Editing a nanobody against an HMA domain-containing protein

A methionine on a helix lies at the heart of this site, its flexible, nonpolar side chain flanked by prolines and glutamates. It belongs to the target, an HMA domain-containing protein from Bacillota, and the binder is a nanobody of 122 residues. All structures here are modeled, so every effect on binding is a prediction and not a measurement.

Target sequence, possibly one domain of the protein: MVQVTLEIDGMMCGMCEAHVGDAIRKQLPEARKVSASAGKGEVRFLLENELPKPMLEHELHRAIDPLGYRLLSVAIGEPEVKKGFFHFGA

Starting nanobody: QVQLVESGGGLVQAGGSLRLSCAASGSTSSIRYMGWYRQAPGKQRELVAVINSDGVTAYADSVEGRSTISSDNAKNTVYLQLSSLKPEDTAVYYCNALGASGRSGGGLDSYWGQGTQVTVSS

Here is the predicted structure of the unmutated complex.
Amino acid sequence: MVQVTLEIDGMMCGMCEAHVGDAIRKQLPEARKVSASAGKGEVRFLLENELPKPMLEHELHRAIDPLGYRLLSVAIGEPEVKKGFFHFGA
Amino acid sequence: QVQLVESGGGLVQAGGSLRLSCAASGSTSSIRYMGWYRQAPGKQRELVAVINSDGVTAYADSVEGRSTISSDNAKNTVYLQLSSLKPEDTAVYYCNALGASGRSGGGLDSYWGQGTQVTVSS
């Protein structure tokens, strides 16, 4: 399982967060725990199987570009460890 | 479940061409991506090419301009056309498919063929 982290320009509000999240889930139905933050300009999600990065980038451009946002970067890495303070009681 | 059968490998002279085929059977409607990987002796398996269900392709740098992946959806078959072959292209070529899983968490299941040997002589 890998974590994908996107840097996106132009995502300004909570409705933009929902639109980007919905577009990613539609384009990549295998994506899990999709989370978008307009304040950070960031989207994160999990994949069980790593796609070749050029194909992943293509899929993400297809989801994001029609919304009018700009995909600045795609990073693939290990899932972040749960932080006790902010995940307290979850 | 998905079964993959490769064919088309063999011995070819440098500068020659070869067309590999991979026929998929079983639960083929679940396939989202198909691709080719290769493994030379003593090396790790590496990507060659991948194609998605919409026909969009991506290639490794090592084969860009010398390979073409394509699909025939009516036959559930993908092809890898190799051209301008070099001795360093000698490897076992594996077909791979990633299909949507039936698990509640989502994800993709990975399926592999048995591999087909490509040998390029100088």

Residues are numbered sequentially along each chain, not by an antibody scheme. The methionine is the target's M55, which shares a helical surface with P54, H58, E59 and R62. Nearby target loops carry P29, E30 and R32, and the stretch from E48 to P52. The nanobody meets the helix with CDR1 and CDR2, and the loops mainly with CDR1 and CDR3. Each step edits the parent sequence, meaning the best design so far, and is compared with it.

Step 1. The edits are Y33T in CDR1 and V50W in CDR2, and the predicted effect is strongly negative. In the parent, Y33 lies against the target's L51, M55 and E59 and hydrogen-bonds to E30 and E59, while V50 touches P52 and M55. The variant has no reliable pose. Threonine may be too short and tryptophan too bulky, but their effects cannot be separated.

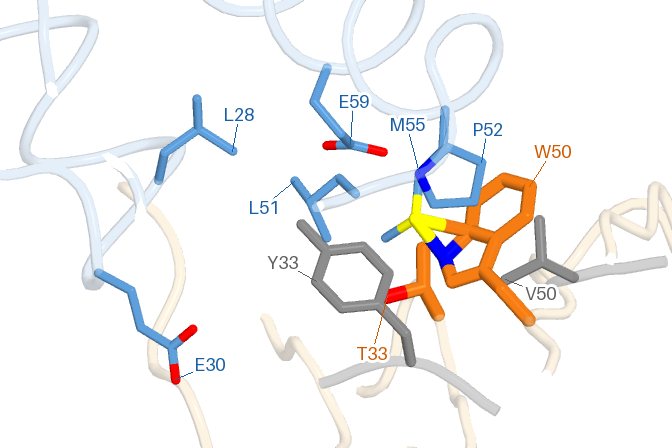
Y33T and V50W near target residues E30, L51, P52, M55 and E59, with old side chains in gray, new ones in orange and the target's residues in blue. Only one of the repeated predictions is pictured each time, with dashes for its possible hydrogen bonds; some don't hold up in repeat predictions, and the text doesn't count them.

Step 2. With N52M in CDR2 and R103H in CDR3, computed binding goes down. The parent's N52 rests on the target's M55 and hydrogen-bonds to E59, and its R103 forms a salt bridge with E48. Methionine cannot donate that hydrogen bond, and histidine is shorter than arginine and mostly uncharged. Either could matter, and the model cannot place this variant with confidence.

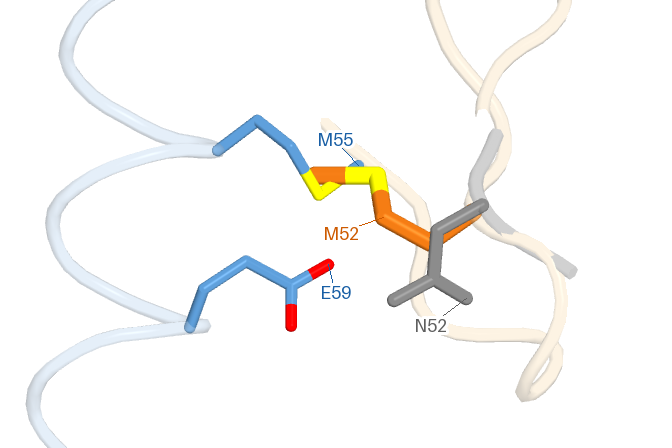
N52M beside target M55 and E59, with the variant laid onto the earlier design's pose.

Step 3. R32K and Y33A, neighbors in CDR1, together make the nanobody far less likely to bind, by the model. Its R32 normally hydrogen-bonds to the backbone of the target's Q27, leans on P29 and pairs with the charge of E30. Lysine keeps the positive charge, whereas alanine discards both the ring and the hydroxyl of Y33. That makes Y33A the likelier cause, though no dependable pose is available to check.

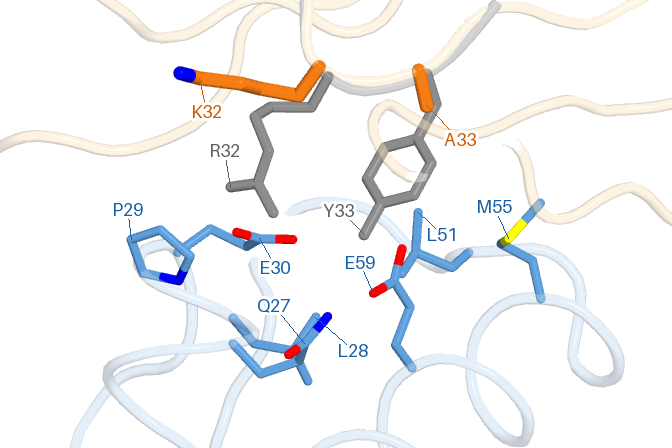
R32K and Y33A near target Q27, P29, E30, M55 and E59, with the variant laid onto the earlier design's pose.

Step 4. Combining R32V in CDR1 with L108N in CDR3 brings a large predicted loss. The parent's L108 sits against the target's E30 and N49, with a backbone hydrogen bond to N49. Asparagine makes that side chain polar, and valine removes the charge facing E30. The pose becomes uncertain, perhaps because both edits disturb the same patch.

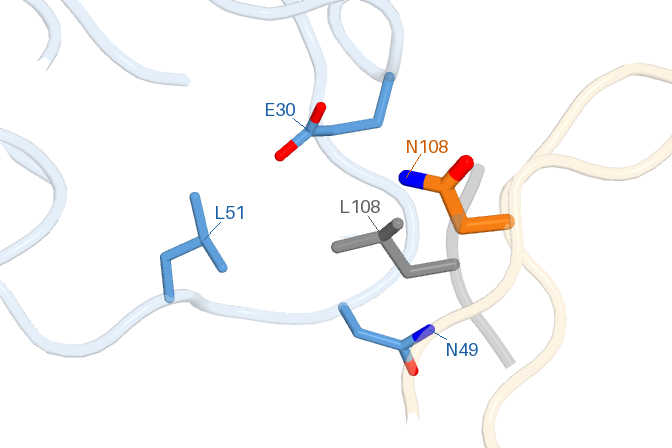
L108N with target E30, N49 and L51.

Step 5. The variant carrying Y33H and R103Q ranks far lower. Histidine is aromatic but shorter than tyrosine, so it may not span the distance from the target's M55 to the glutamates E30 and E59. Neutral glutamine cannot form a salt bridge with E48. With no trustworthy pose, both explanations remain inferences.

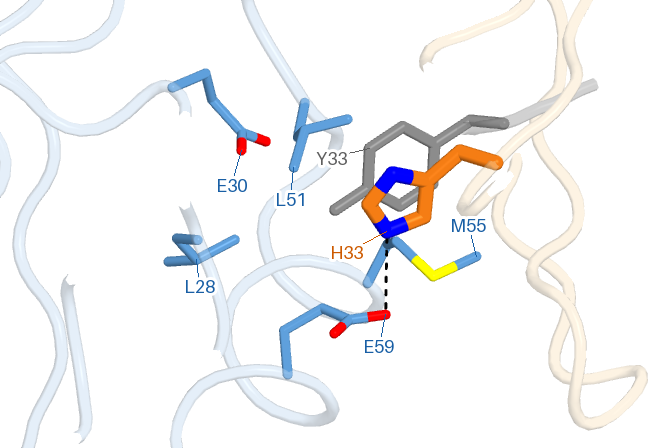
Y33H with target L28, E30, L51, M55 and E59.

Step 6. I51L in CDR2 and G107R in CDR3 leave computed binding about level. Nanobody residue 51 only grazes the target's M55, before and after. R107 forms a salt bridge with E48, where glycine made little contact, and the nanobody's V56 and L98 pick up M55 and N49 respectively. However, L108 loses its backbone hydrogen bond to N49. These changes may cancel, and the edits are not kept.

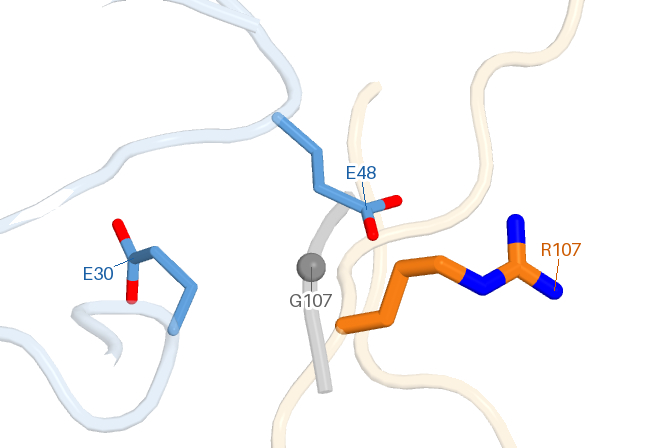
G107R with target E30 and E48.

Step 7. For G105S in CDR3, the predicted effect is neutral. The glycine has a backbone hydrogen bond to the target's R32, while the serine merely brushes that arginine and E48. The bond therefore seems to contribute little, and the parent sequence stays as it is.

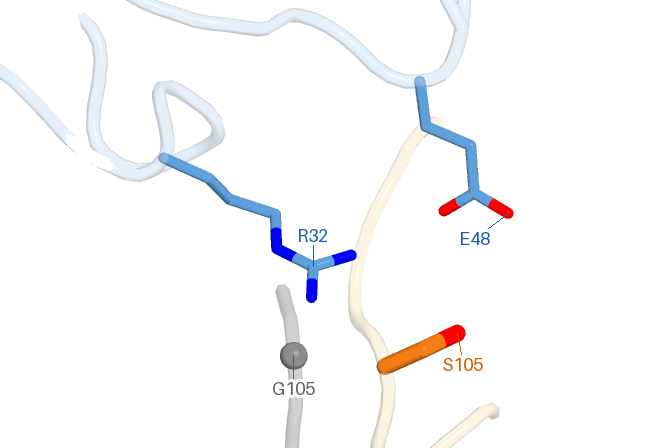
G105S with target R32 and E48.

Step 8. N52I, made alone, gives a predicted loss. Isoleucine is nonpolar and might suit the target's M55, but it has no amide to hydrogen-bond with E59, and the model settles on no clear pose. Like methionine in step 2, it suggests that nonpolar surface cannot stand in for a polar partner next to this glutamate.

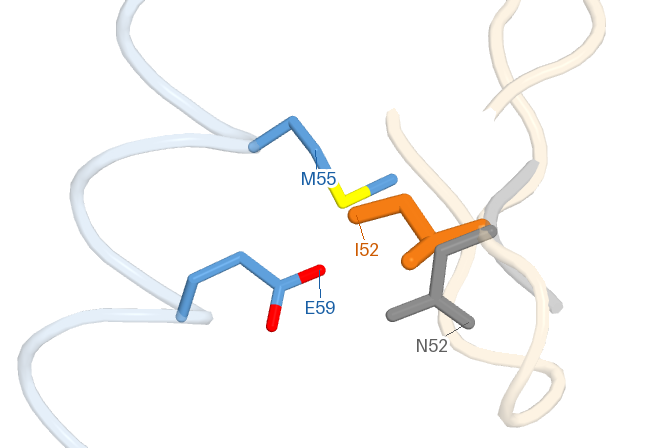
N52I beside target M55 and E59, with the variant laid onto the earlier design's pose.

Step 9. T57A in CDR2 ranks about the same as the parent. The threonine only skims the target's M55, and the alanine has no consistent contact with the target. So marginal a side chain apparently has little to lose, and the edit is not carried forward.

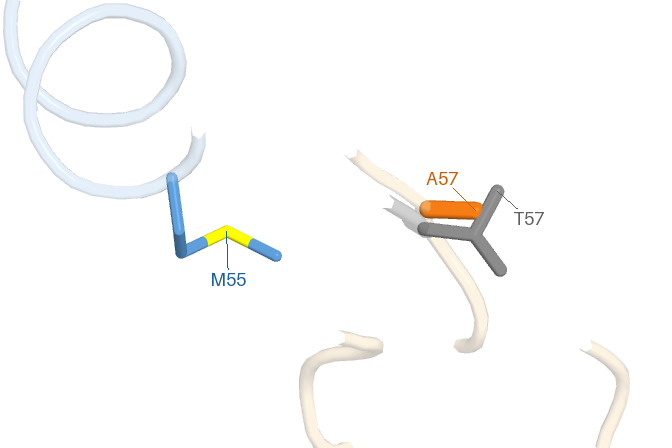
T57A with target M55.

Step 10. When R32Y joins R103K, computed binding falls steeply. Tyrosine at nanobody position 32 cannot form a salt bridge with the target's E30, whereas lysine at 103 could in principle still pair with E48. The missing charge is a plausible cause, but the edits come together and the modeled complex is too uncertain to read.

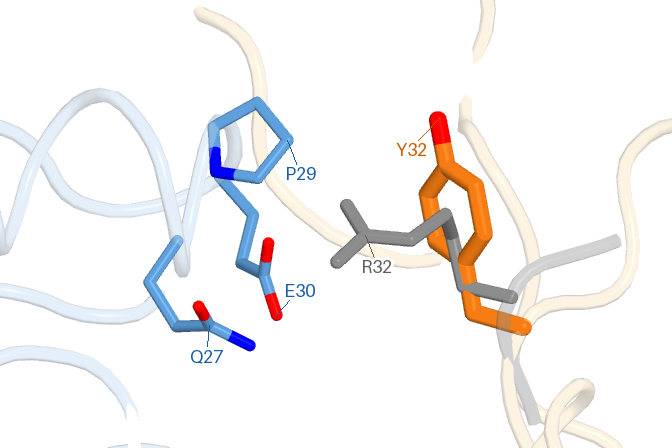
R32Y with target Q27, P29 and E30.

Step 11. V56Y in CDR2 gives a predicted gain. Valine touches only the target's H58, while the tyrosine lies across both H58 and M55. Aromatic rings pair well with histidine and methionine, so broader coverage of the helix is a likely explanation. Elsewhere, the nanobody's L98 meets N49, and Y33 gives up its hydrogen bond to E30 at no evident net cost. This variant becomes the parent sequence.

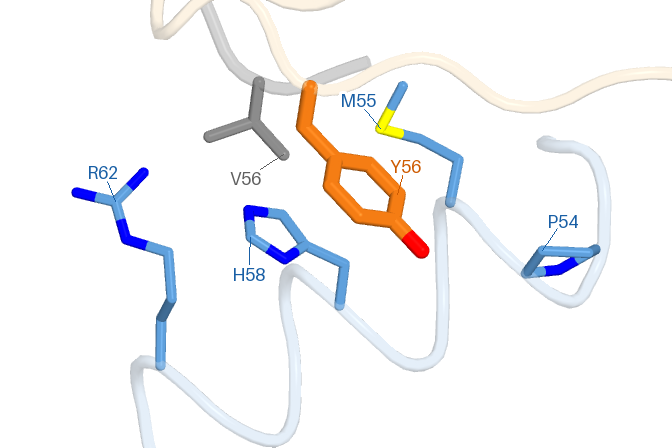
V56Y with target P54, M55, H58 and R62.

Step 12. Y56T makes the nanobody less likely to bind, by the model. Threonine still touches the target's H58 and adds a hydrogen bond to it, but no longer reaches M55. Other contacts shift: the nanobody's A58 meets P54, G105 has a backbone bond to the target's R32, and L108 takes over from L98 against N49. None of this appears to make up for the ring.

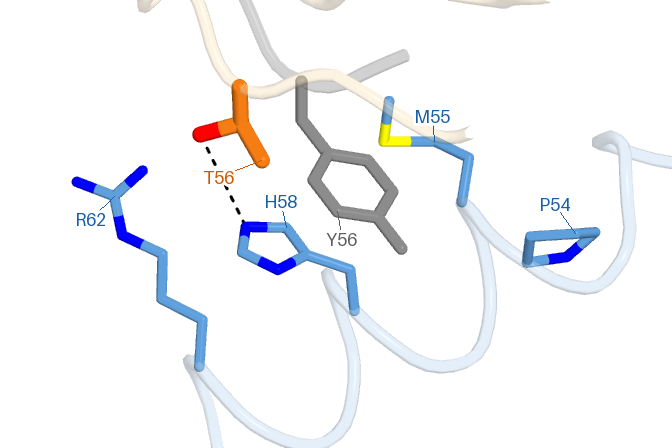
Y56T with target P54, M55, H58 and R62.

Step 13. With Y56I, the predicted effect is negative. Isoleucine keeps contact with the target's H58 but loses M55. Valine, threonine and isoleucine are all compact and branch close to the backbone, and all rank below tyrosine here. The position seems to need reach and a flat face more than hydrophobicity alone.

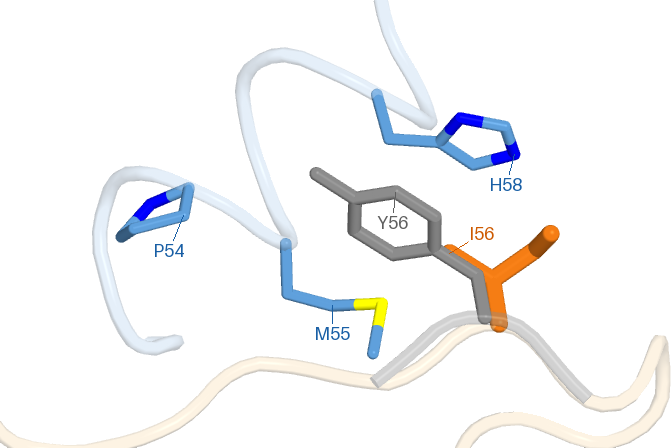
Y56I with target P54, M55 and H58.

Step 14. R32K and L108F together raise computed binding. K32 gives up the arginine's contacts with the target's Q27 and P29, but lies along E30 and keeps the salt bridge. Where L108 touches only E30 in this parent, F108 also reaches the target's strand residue L47 and makes backbone hydrogen bonds with E48 and N49. The nanobody's own L47 and A58 gain contact with P54, and L98 moves from N49 to L51. The ring may seat CDR3 more snugly, though neither edit can be credited alone. Both enter the parent sequence, and their result points further toward Y33A as the trouble in step 3.

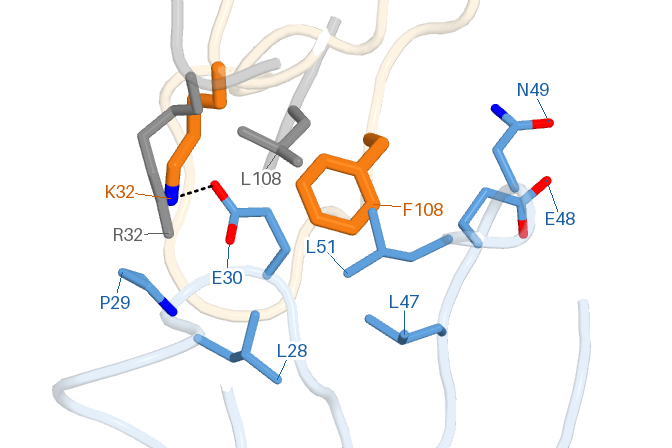
L108F and R32K with target P29, E30, L47, E48, N49 and L51.

Step 15. K32P in CDR1 and S110D in CDR3 produce a large predicted loss. Proline forfeits the salt bridge to the target's E30 and makes no lasting contact. S110 rests on N49, but aspartate hardly meets it and brings negative charge to an acidic region. The nanobody's L98 and F108 now touch N49, while contacts with L51 through L98 and with P54 fall away. Either edit could be responsible.

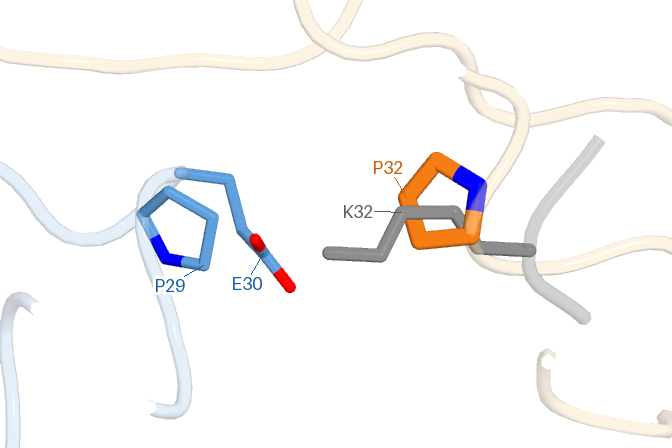
K32P with target P29 and E30.

Step 16. F108Y ranks far below the parent. Y108 lies against the target's P29 and E30, without the contact with L47 or the backbone bonds to E48 and N49. The nanobody's K32 also loses its hold on E30, and its framework L47 leaves P54. The only chemical difference is a hydroxyl, which suggests that the space around the ring has no room or partner for a polar tip.

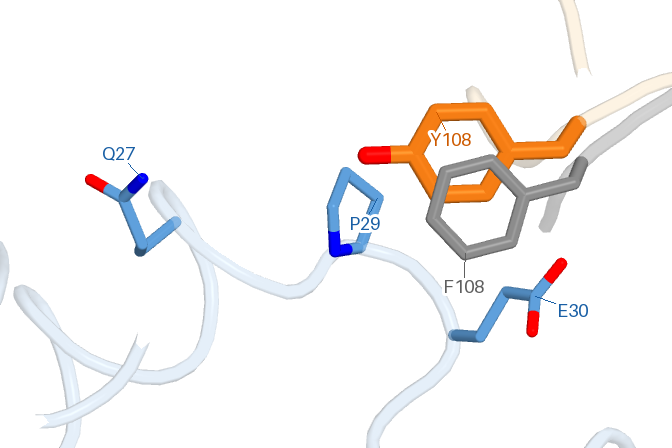
F108Y with target Q27, P29 and E30, with the old binder laid onto the new pose.

Step 17. For Y33F with Y56V, the predicted effect is strongly negative. F33 still covers the target's L51, M55 and E59 but cannot hydrogen-bond to E59, and V56 retreats to H58 alone. In CDR3, F108 loses the target's L47 and S110 loses N49. Step 11 already favors tyrosine over valine at 56, so the whole drop cannot be assigned to the missing hydroxyl at 33.

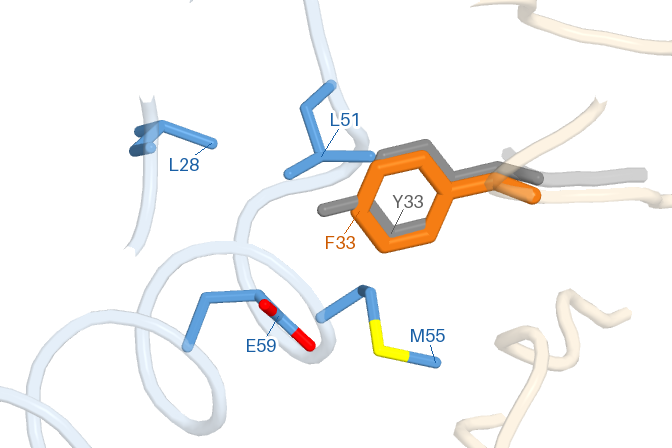
Y33F with target L28, L51, M55 and E59.

Step 18. Y33M on its own sends computed binding sharply down. Methionine is long and nonpolar, but it offers neither a rigid ring for the target's L51 and M55 nor a hydroxyl for E59. No convincing pose emerges. Because nothing else changes, this step ties a large predicted loss directly to position 33.

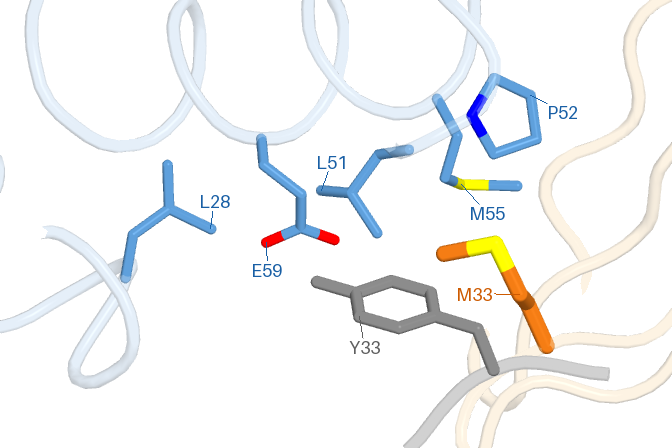
Y33M with target L28, L51, P52, M55 and E59.

Step 19. With Y33F and I51E, the nanobody is much less likely to bind, by the model. F33 again keeps the ring's contacts and loses the hydrogen bond to the target's E59. The nanobody's K32, F108 and S110 also lose packing against the target's E30, L47 and N49 respectively. E51 stays as marginal to M55 as the isoleucine, so its contacts explain little, although a charge there might disturb the nanobody itself. Both Y33F variants fare poorly, which implicates the hydroxyl without isolating it.

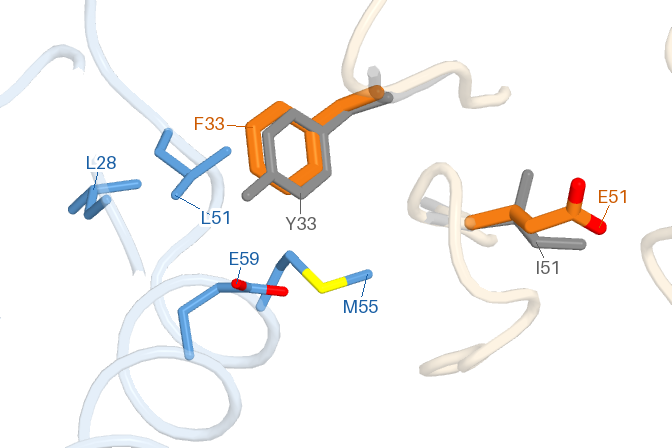
Y33F and I51E with target L28, L51, M55 and E59.

The best design overall comes from step 14 and carries R32K, V56Y and L108F. It ranks far higher than the starting nanobody, and its predicted interface is moderately confident.

Final sequence: QVQLVESGGGLVQAGGSLRLSCAASGSTSSIKYMGWYRQAPGKQRELVAVINSDGYTAYADSVEGRSTISSDNAKNTVYLQLSSLKPEDTAVYYCNALGASGRSGGGFDSYWGQGTQVTVSS

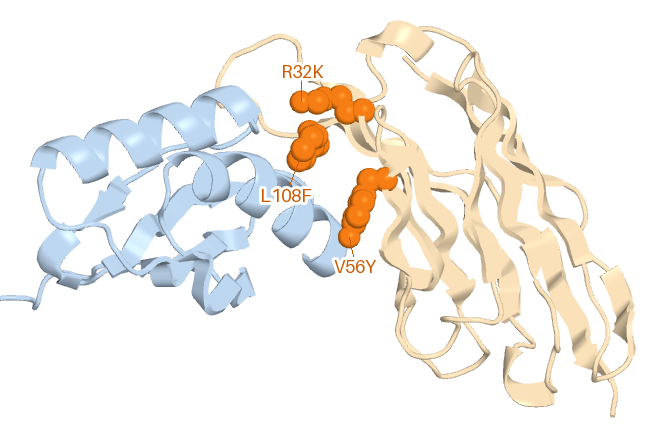
The whole final complex, with the target in pale blue, the nanobody in pale orange and the side chains that differ from the start as orange spheres.

On the target's helix, the predictions favor surrounding M55 with nonpolar surface while giving E59 hydrogen-bond partners. The nanobody's Y33 and N52 each do both jobs, and Y56 spans M55 and H58. Its L47, V50 and A58 cover the target's prolines P52 and P54, L98 meets L51, and D54 pairs with R62, though no step tests these positions individually.

At the target's loops, the predictions favor a positive side chain at nanobody position 32, facing E30. They pair this with phenylalanine at 108, whose ring reaches the target's L47 while its backbone bonds to E48 and N49. Nanobody positions 57 and 105 seem tolerant of small changes, and the value of R103 remains unresolved.

The predictions argue against replacing Y33, making position 52 nonpolar, putting a compact branched residue at 56 or adding a hydroxyl to F108. Removing the charge at 32 also looks risky, although it is only tried alongside other edits. By the model, this target prefers well-fitted aromatic rings, with polar groups placed where its glutamates can meet them.